Mutating a minibinder against a gammaproteobacterial MoaD/ThiS family protein

The MoaD/ThiS family target: MKIFLSYINNSKTHLKEFEVAEGSTVKDLLEHNEVRHLIKKQQNHDYKIGVNGEILDGKFFPKPDKYRLNEGERVEFYGPLKVDPKENRKKRSS

The 75-residue starting binder: SPMKEALLRYFRRENKRMEKVIKHITKEEGEELIILYPEALNYVIFENFEAAAFVNDERLDLFDKYAKKYGLKGN

Modelled complex:
């Protein structure tokens, strides 16, 4: 089953593909060794987990240990993003 | 926050429309557009609404660019 992960590294958002077993939960994905390495730094700060833009907070959507993934879904690791995108983009266009 | 919830709903609705177009563009172009969505949501979640709006404007500009390039009307 193909799953996508978005995460932050060096103040930029990244996207990667993973193959996981059918019936895997979001927690199962986050415990995958490669995923743990990708998100290790962000877990030291306040963070949120989402799927396809919906936050897994246990209200309308289950927490990560109870959300079963479907083919092609995107898991999103959100954390504090301190870079001002206007300043970054200005530097690029000069 | 009412602003946070409003922006989350708006960006989710926009993203569903964009996904209909993304299937018609190249993988590299699609990834460029798709990655801005989590970035915009990240700023909303951490309540930087000015940064979120800026990133979402970049998404809309890229979406319009690719929609015009391939003759798509945002269906």
């Amino acid at each position: 089953m193909k799953i996508f992960l978005s995460y932050i590294n060096n103040s930029k958002t990244h996207l990667k593909e993973f193959e996981v077993a059918e019936g895997s939960t979001v927690k199962d994905l986050l415990e995958h060794n490669e995923v743990r390495h990708l998100i290790k730094k962000q877990q030291n700060h306040d963070y949120k987990i989402g799927v396809n833009g919906e936050i897994l907070d246990g209200k309308f959507f289950p927490k990560p240990d109870k959300y079963r993934l479907n083919e092609g879904e995107r898991v999103e690791f959100y954390g504090p993003l301190k870079v001002d995108p206007k300043e970054n983009r200005k530097k690029r266009s000069s | 926050s009412p602003m946070k919830e409003a922006l989350l709903r708006y960006f989710r609705r926009e993203n569903k429309r964009m996904e209909k177009v993304i299937k018609h563009i190249t993988k590299e172009e699609g990834e460029e557009l798709i990655i801005l969505y989590p970035e915009a949501l990240n700023y909303v979640i951490f309540e930087n609404f000015e940064a979120a709006a800026f990133v979402n404007d970049e998404r809309l500009d890229l979406f319009d660019k690719y929609a015009k390039k391939y003759g798509l009307k945002g269906n």

The site was a set of target strands, including S6, T13, L15, R74 and Y78, flanked by target loops around G53 and P80. The binder's second helix lay across the strands, its first helix reached target G53 and E54, and its third met target P85, K86 and R89. All structures and binding effects here were computed, and none was measured. Residues are the binder's unless marked as the target's, and each trial was built on and compared with the baseline, the best design up to that point.

Trial 1. L41->V/F46->K, in helix 2, was predicted to be very harmful. L41 had rested against target G53 and Y78, and F46 against target D46, Y78, G79 and P80. The variant could not be placed reliably, but a shorter side chain and a charged one plausibly covered this patch poorly.

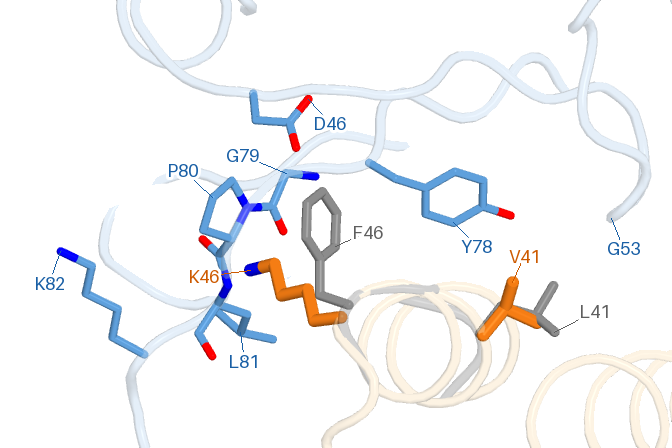
L41->V/F46->K is overlaid on the earlier pose near target G53, Y78 and P80, with old side chains gray, new ones orange and target residues blue. Only one of the repeated predictions is pictured each time, with dashes for its possible hydrogen bonds; only those that persist from model to model count as bonds in the text.

Trial 2. N42->Q/I45->D was predicted to diminish binding sharply. N42 had hydrogen-bonded to the backbone of target G79, while I45 lay against target K48, I55 and Y78. No trustworthy pose emerged. Burying a carboxylate in place of isoleucine may have been costly, though the two mutations were not separated.

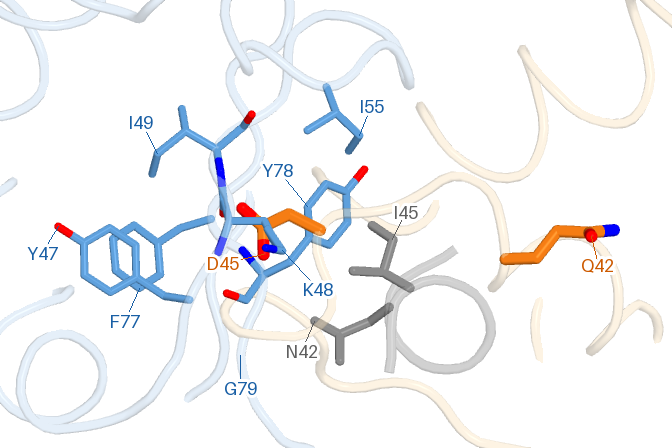
N42->Q/I45->D is overlaid on the earlier pose beside target K48, I55, Y78 and G79.

Trial 3. For I35->H, the predicted effect was harmful. I35, in helix 2, had covered target T13, H14 and L15. A polar ring may suit that strand less well than an aliphatic group, but the variant's placement was too uncertain to tell.

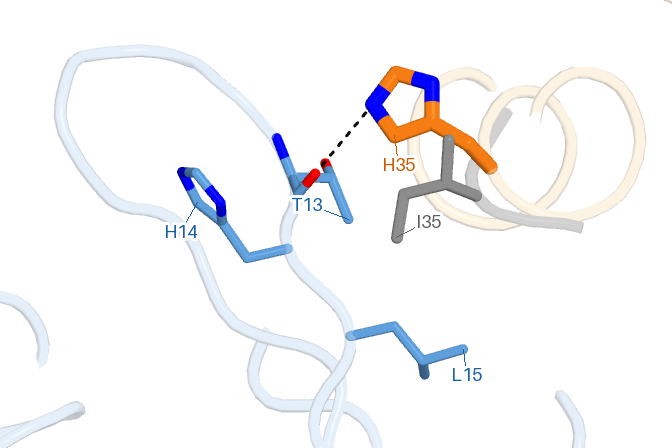
I35->H is shown with target T13, H14 and L15.

Trial 4. Y37->V/F54->E was predicted to be helpful and became the baseline. Y37 had touched target R74, and F54, in helix 3, had touched target P85, K86 and R89; neither replacement kept a steady contact. Elsewhere, N15 gained a hydrogen bond to target R74, E39 met target T13 and N42 met target L81, while E39 and E58 lost their salt bridges to target R89. The binder may have settled toward the strands, though neither mutation could be credited alone.

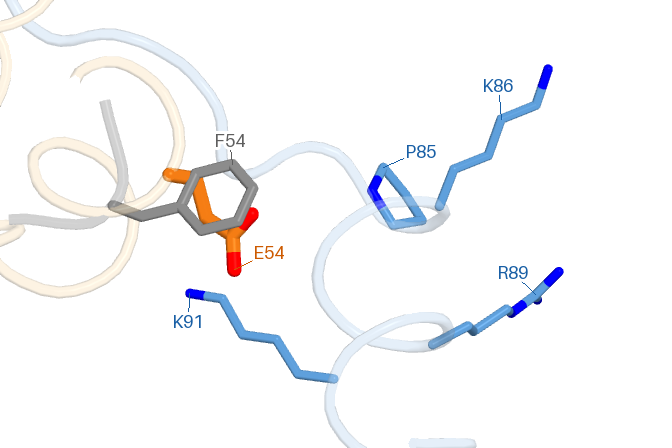
F54->E is shown with target P85, K86 and R89.

Trial 5. N15->Q, in helix 1, was predicted to diminish binding. Both amides hydrogen-bonded to target R74, so the contacts did not explain the loss. The longer, more flexible glutamine might cost more to hold in place.

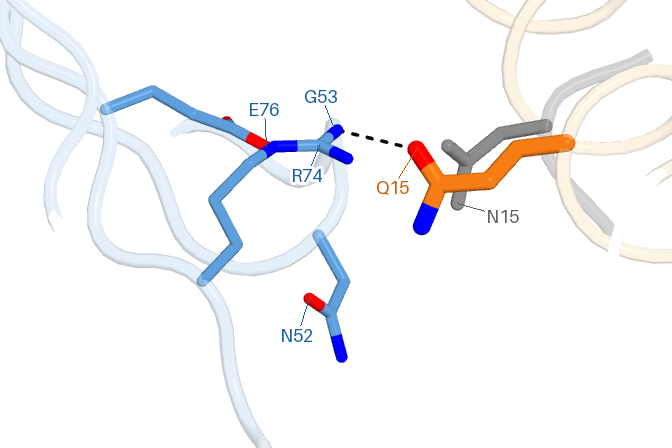
N15->Q appears beside target N52, G53 and R74.

Trial 6. I34->T, in helix 2, was predicted to be severely damaging. Either side chain only grazed target R74, yet hydrogen bonds from N15 to target R74 and from R12 to the target G53 backbone disappeared. Isoleucine may have supported the surrounding geometry better than the smaller, polar threonine.

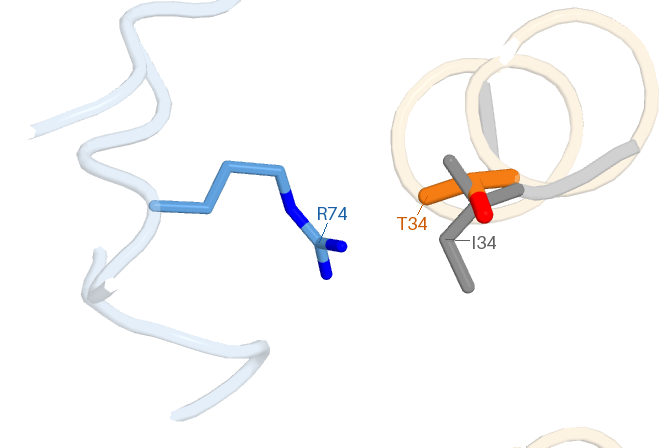
I34->T is drawn next to target R74.

Trial 7. With Y43->V, predicted binding diminished greatly. The tyrosine had leaned on target L81, whereas valine merely brushed target L81 and V83. N42 also lost target L81 and E39 lost target T13, suggesting that the large ring helped seat helix 2.

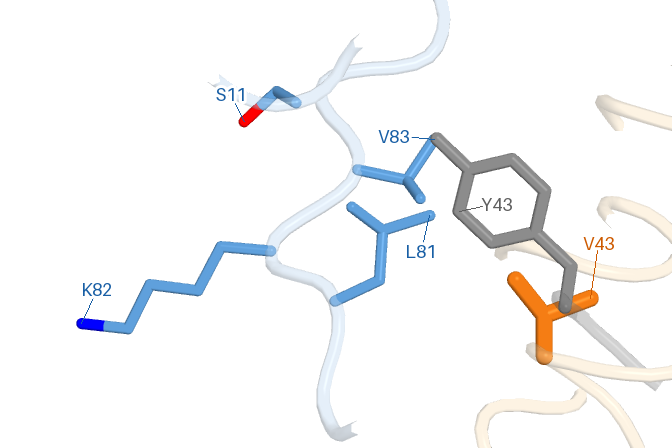
Y43->V is shown near target L81, K82 and V83.

Trial 8. P38->V was predicted to boost binding and was carried forward. Valine touched target S6, T13 and R74, as proline had, and I34 now settled against target L15 and R74, although R12 lost its hydrogen bond to target G53. Replacing proline restores a backbone NH and frees the local geometry, which may have let helix 2 fit the strands better.

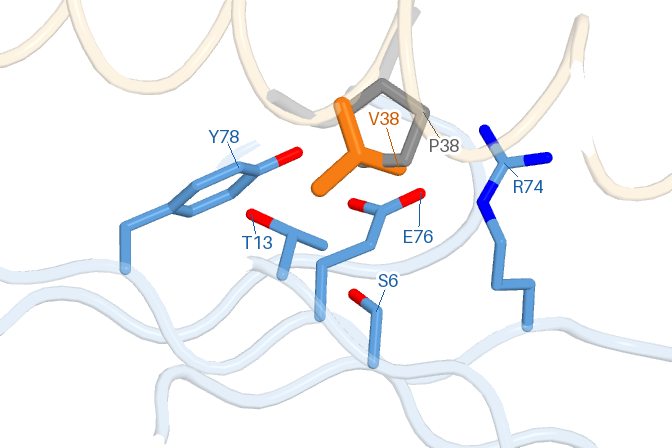
P38->V appears with target S6, T13, R74 and Y78.

Trial 9. E58->M, in helix 3, was predicted to be harmless but no improvement, so the baseline stood. Glutamate had no stable partner, and methionine reached target R89. That peripheral contact apparently added little.

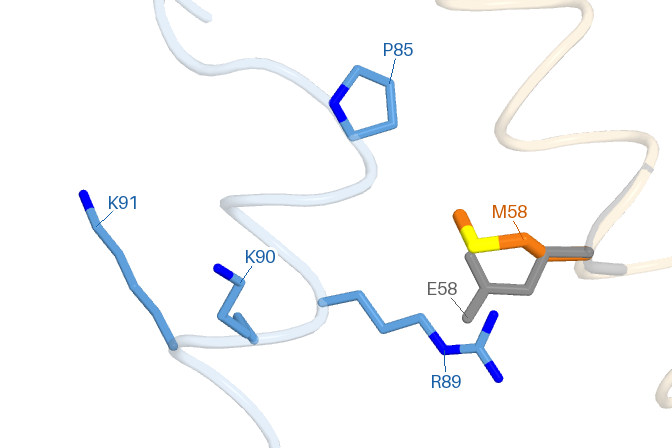
E58->M is drawn near target P85 and R89.

Trial 10. E54->N left predicted binding about the same and was not kept. Binder E54 had sat near the like charge of target D84, while asparagine made no lasting contact. Any repulsion there was probably minor.

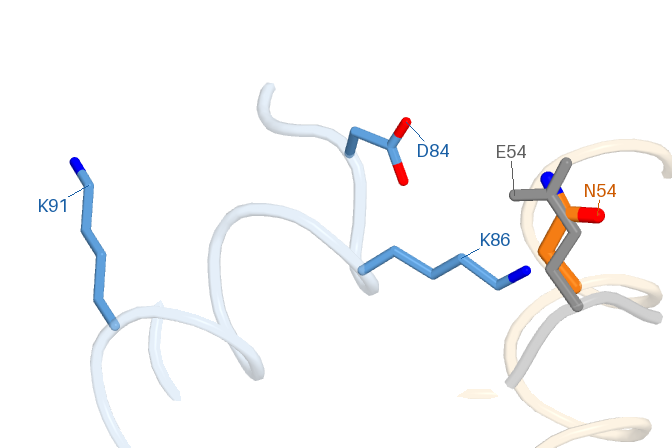
Binder E54->N is shown with target D84, K86 and K91.

Trial 11. E31->N/I35->H was predicted to be damaging. Position 31 stayed against target L15. H35 hydrogen-bonded to the backbone and side chain of target T13 and touched target H14 and L15, but E39 lost its own hydrogen bond and packing with target T13. Histidine was the likelier cause, given trial 3; its new bonds may not have repaid the loss of the nonpolar I35 and the E39 contact.

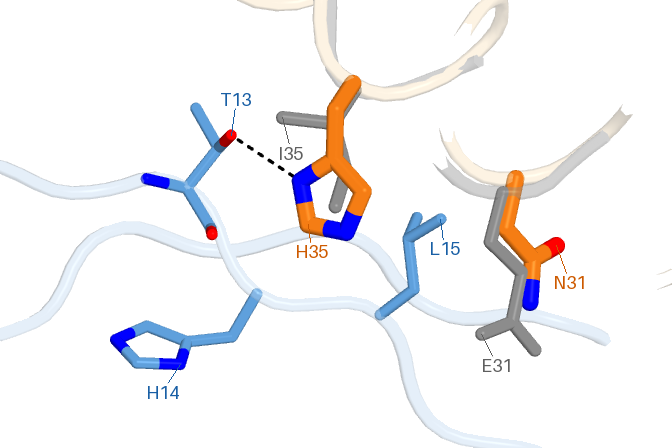
E31->N/I35->H appears alongside target T13, H14 and L15.

Trial 12. F46->E was predicted to be highly harmful. The ring had nestled among target D46, Y78, G79 and P80, but glutamate only skimmed target G79, P80 and L81. With lysine in trial 1, both charges had now appeared in poor variants, pointing to a need for nonpolar bulk.

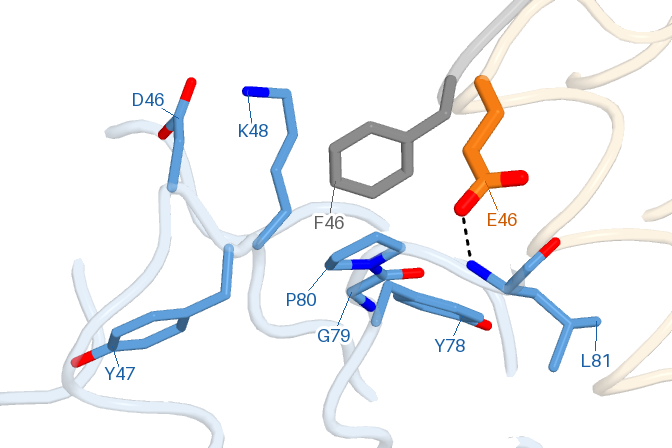
F46->E is shown among target D46, Y78, G79 and P80.

Trial 13. V37->Y was predicted to be advantageous and entered the baseline. Valine had scarcely reached target R74, whereas tyrosine lay against target G53. L41 also gained target G53, and V38 traded target R74 for target Y78. Glycine leaves its backbone exposed, which probably suited a flat ring. This reversion hinted that F54->E had driven the gain in trial 4, although position 38 had changed in between.

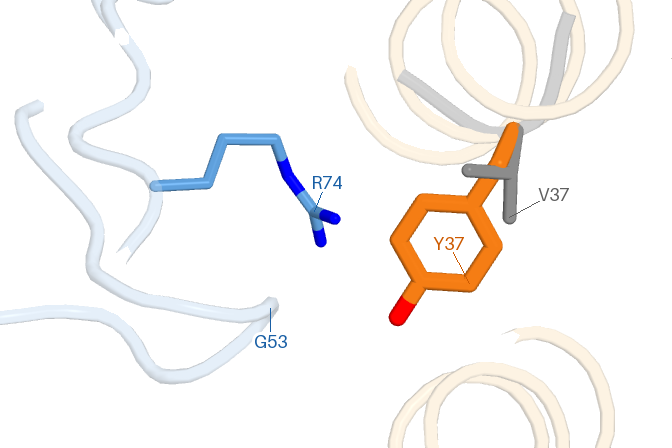
V37->Y is drawn with target G53 and R74.

Trial 14. E31->D was predicted to be tolerated, with no gain to carry forward. Both acids touched target L15, so side-chain length seemed unimportant here.

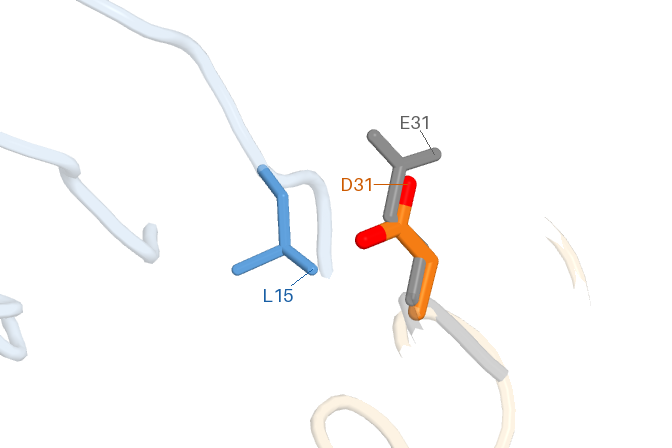
E31->D appears next to target L15.

Trial 15. The prediction for N15->Q/E31->D was diminished binding. D31 still touched target L15. Q15 kept the hydrogen bonds to target R74 and the target N52 backbone but lost asparagine's packing against target N52. Trials 5 and 14 together implicated the glutamine.

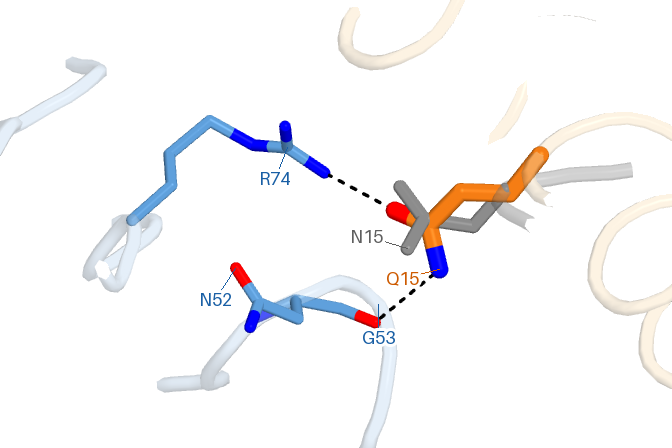
N15->Q is shown with target N52, G53 and R74.

Trial 16. N42->W was predicted to be harmful. Tryptophan preserved the contacts with target Y78, G79 and L81 and added target I8. However, V38 shifted from target T13 and Y78 to target E76, and F46 from target D46 to target L81. The bulky indole may have pushed its neighbors out of better positions.

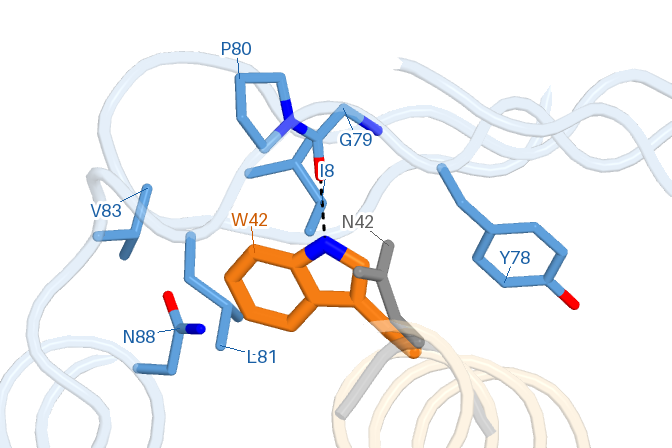
N42->W is drawn among target I8, Y78, G79 and L81.

Trial 17. N15->Q/I34->T was predicted to diminish binding. Q15 again kept its hydrogen bonds without packing against target N52, and T34 retained target L15 and R74. Among nearby shifts, V38 lost target Y78 and E39 lost target T13. The drop was milder than for I34->T alone on an earlier baseline, so that mutation's cost seemed to depend on its surroundings.

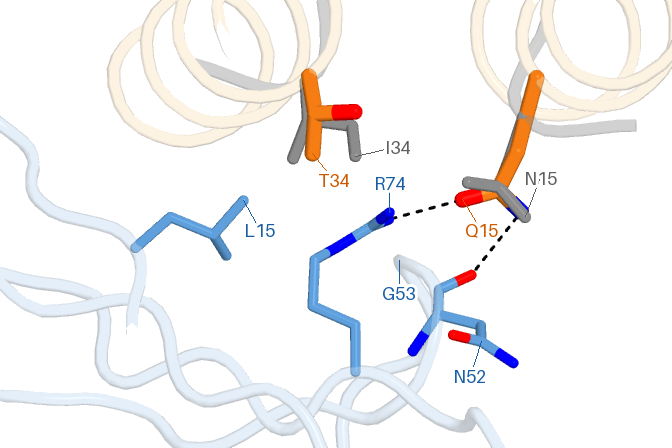
N15->Q/I34->T appears with target L15, N52 and R74.

Trial 18. E28->K, in helix 2, was predicted to be neutral and was not adopted. Neither side chain steadily engaged the target, which probably explained why reversing the charge mattered so little.

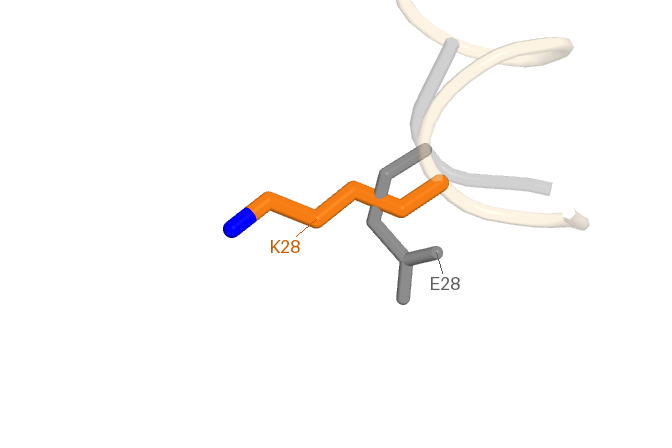
E28->K is shown with no target residue near enough to draw.

Trial 19. N48->Q, in a binder loop, was predicted to be harmless, and the baseline stayed. Glutamine rested on target V83, which asparagine had only brushed, but the closer contact brought no evident benefit.

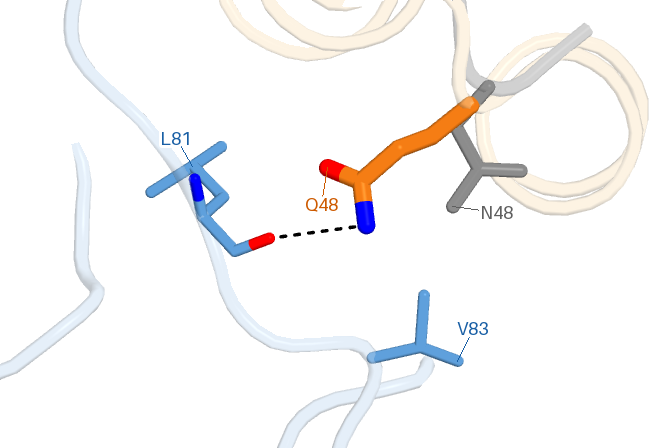
N48->Q is drawn beside target L81 and V83.

The best design came from trial 13: SPMKEALLRYFRRENKRMEKVIKHITKEEGEELIILYVEALNYVIFENFEAAAEVNDERLDLFDKYAKKYGLKGN

It differed from the start by P38->V/F54->E, had a confidently modelled interface and was predicted to bind far better.

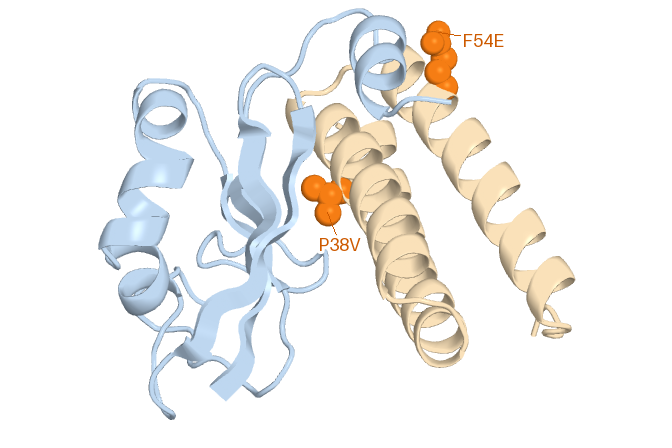
The final complex is shown with the target pale blue, the binder pale orange and the side chains of P38->V/F54->E as orange spheres.

Overall, the predictions favored a largely nonpolar face of helix 2 laid across the target's strands. Around target Y78 and the loop after it, that meant aromatic F46 and Y43, a compact amide at N42 and, on weaker evidence from paired mutations, aliphatic L41 and I45. Toward target T13 and L15, they favored isoleucine at 34 and 35 and valine over proline at 38, with E39 hydrogen-bonded to target T13. At the target's G53 loop, they preferred tyrosine at 37 and asparagine at 15, beside an untested salt bridge from R12 to target E54.

Positions 28, 31, 48 and 58 tolerated the single mutations tried, and position 54 did equally well with glutamate or asparagine. The changes to avoid, as predicted, were charge in the hydrophobic patch, polar replacements at 34 or 35, a small side chain at 43, extra length at 15 and extra bulk at 42, even where the new residue added contacts.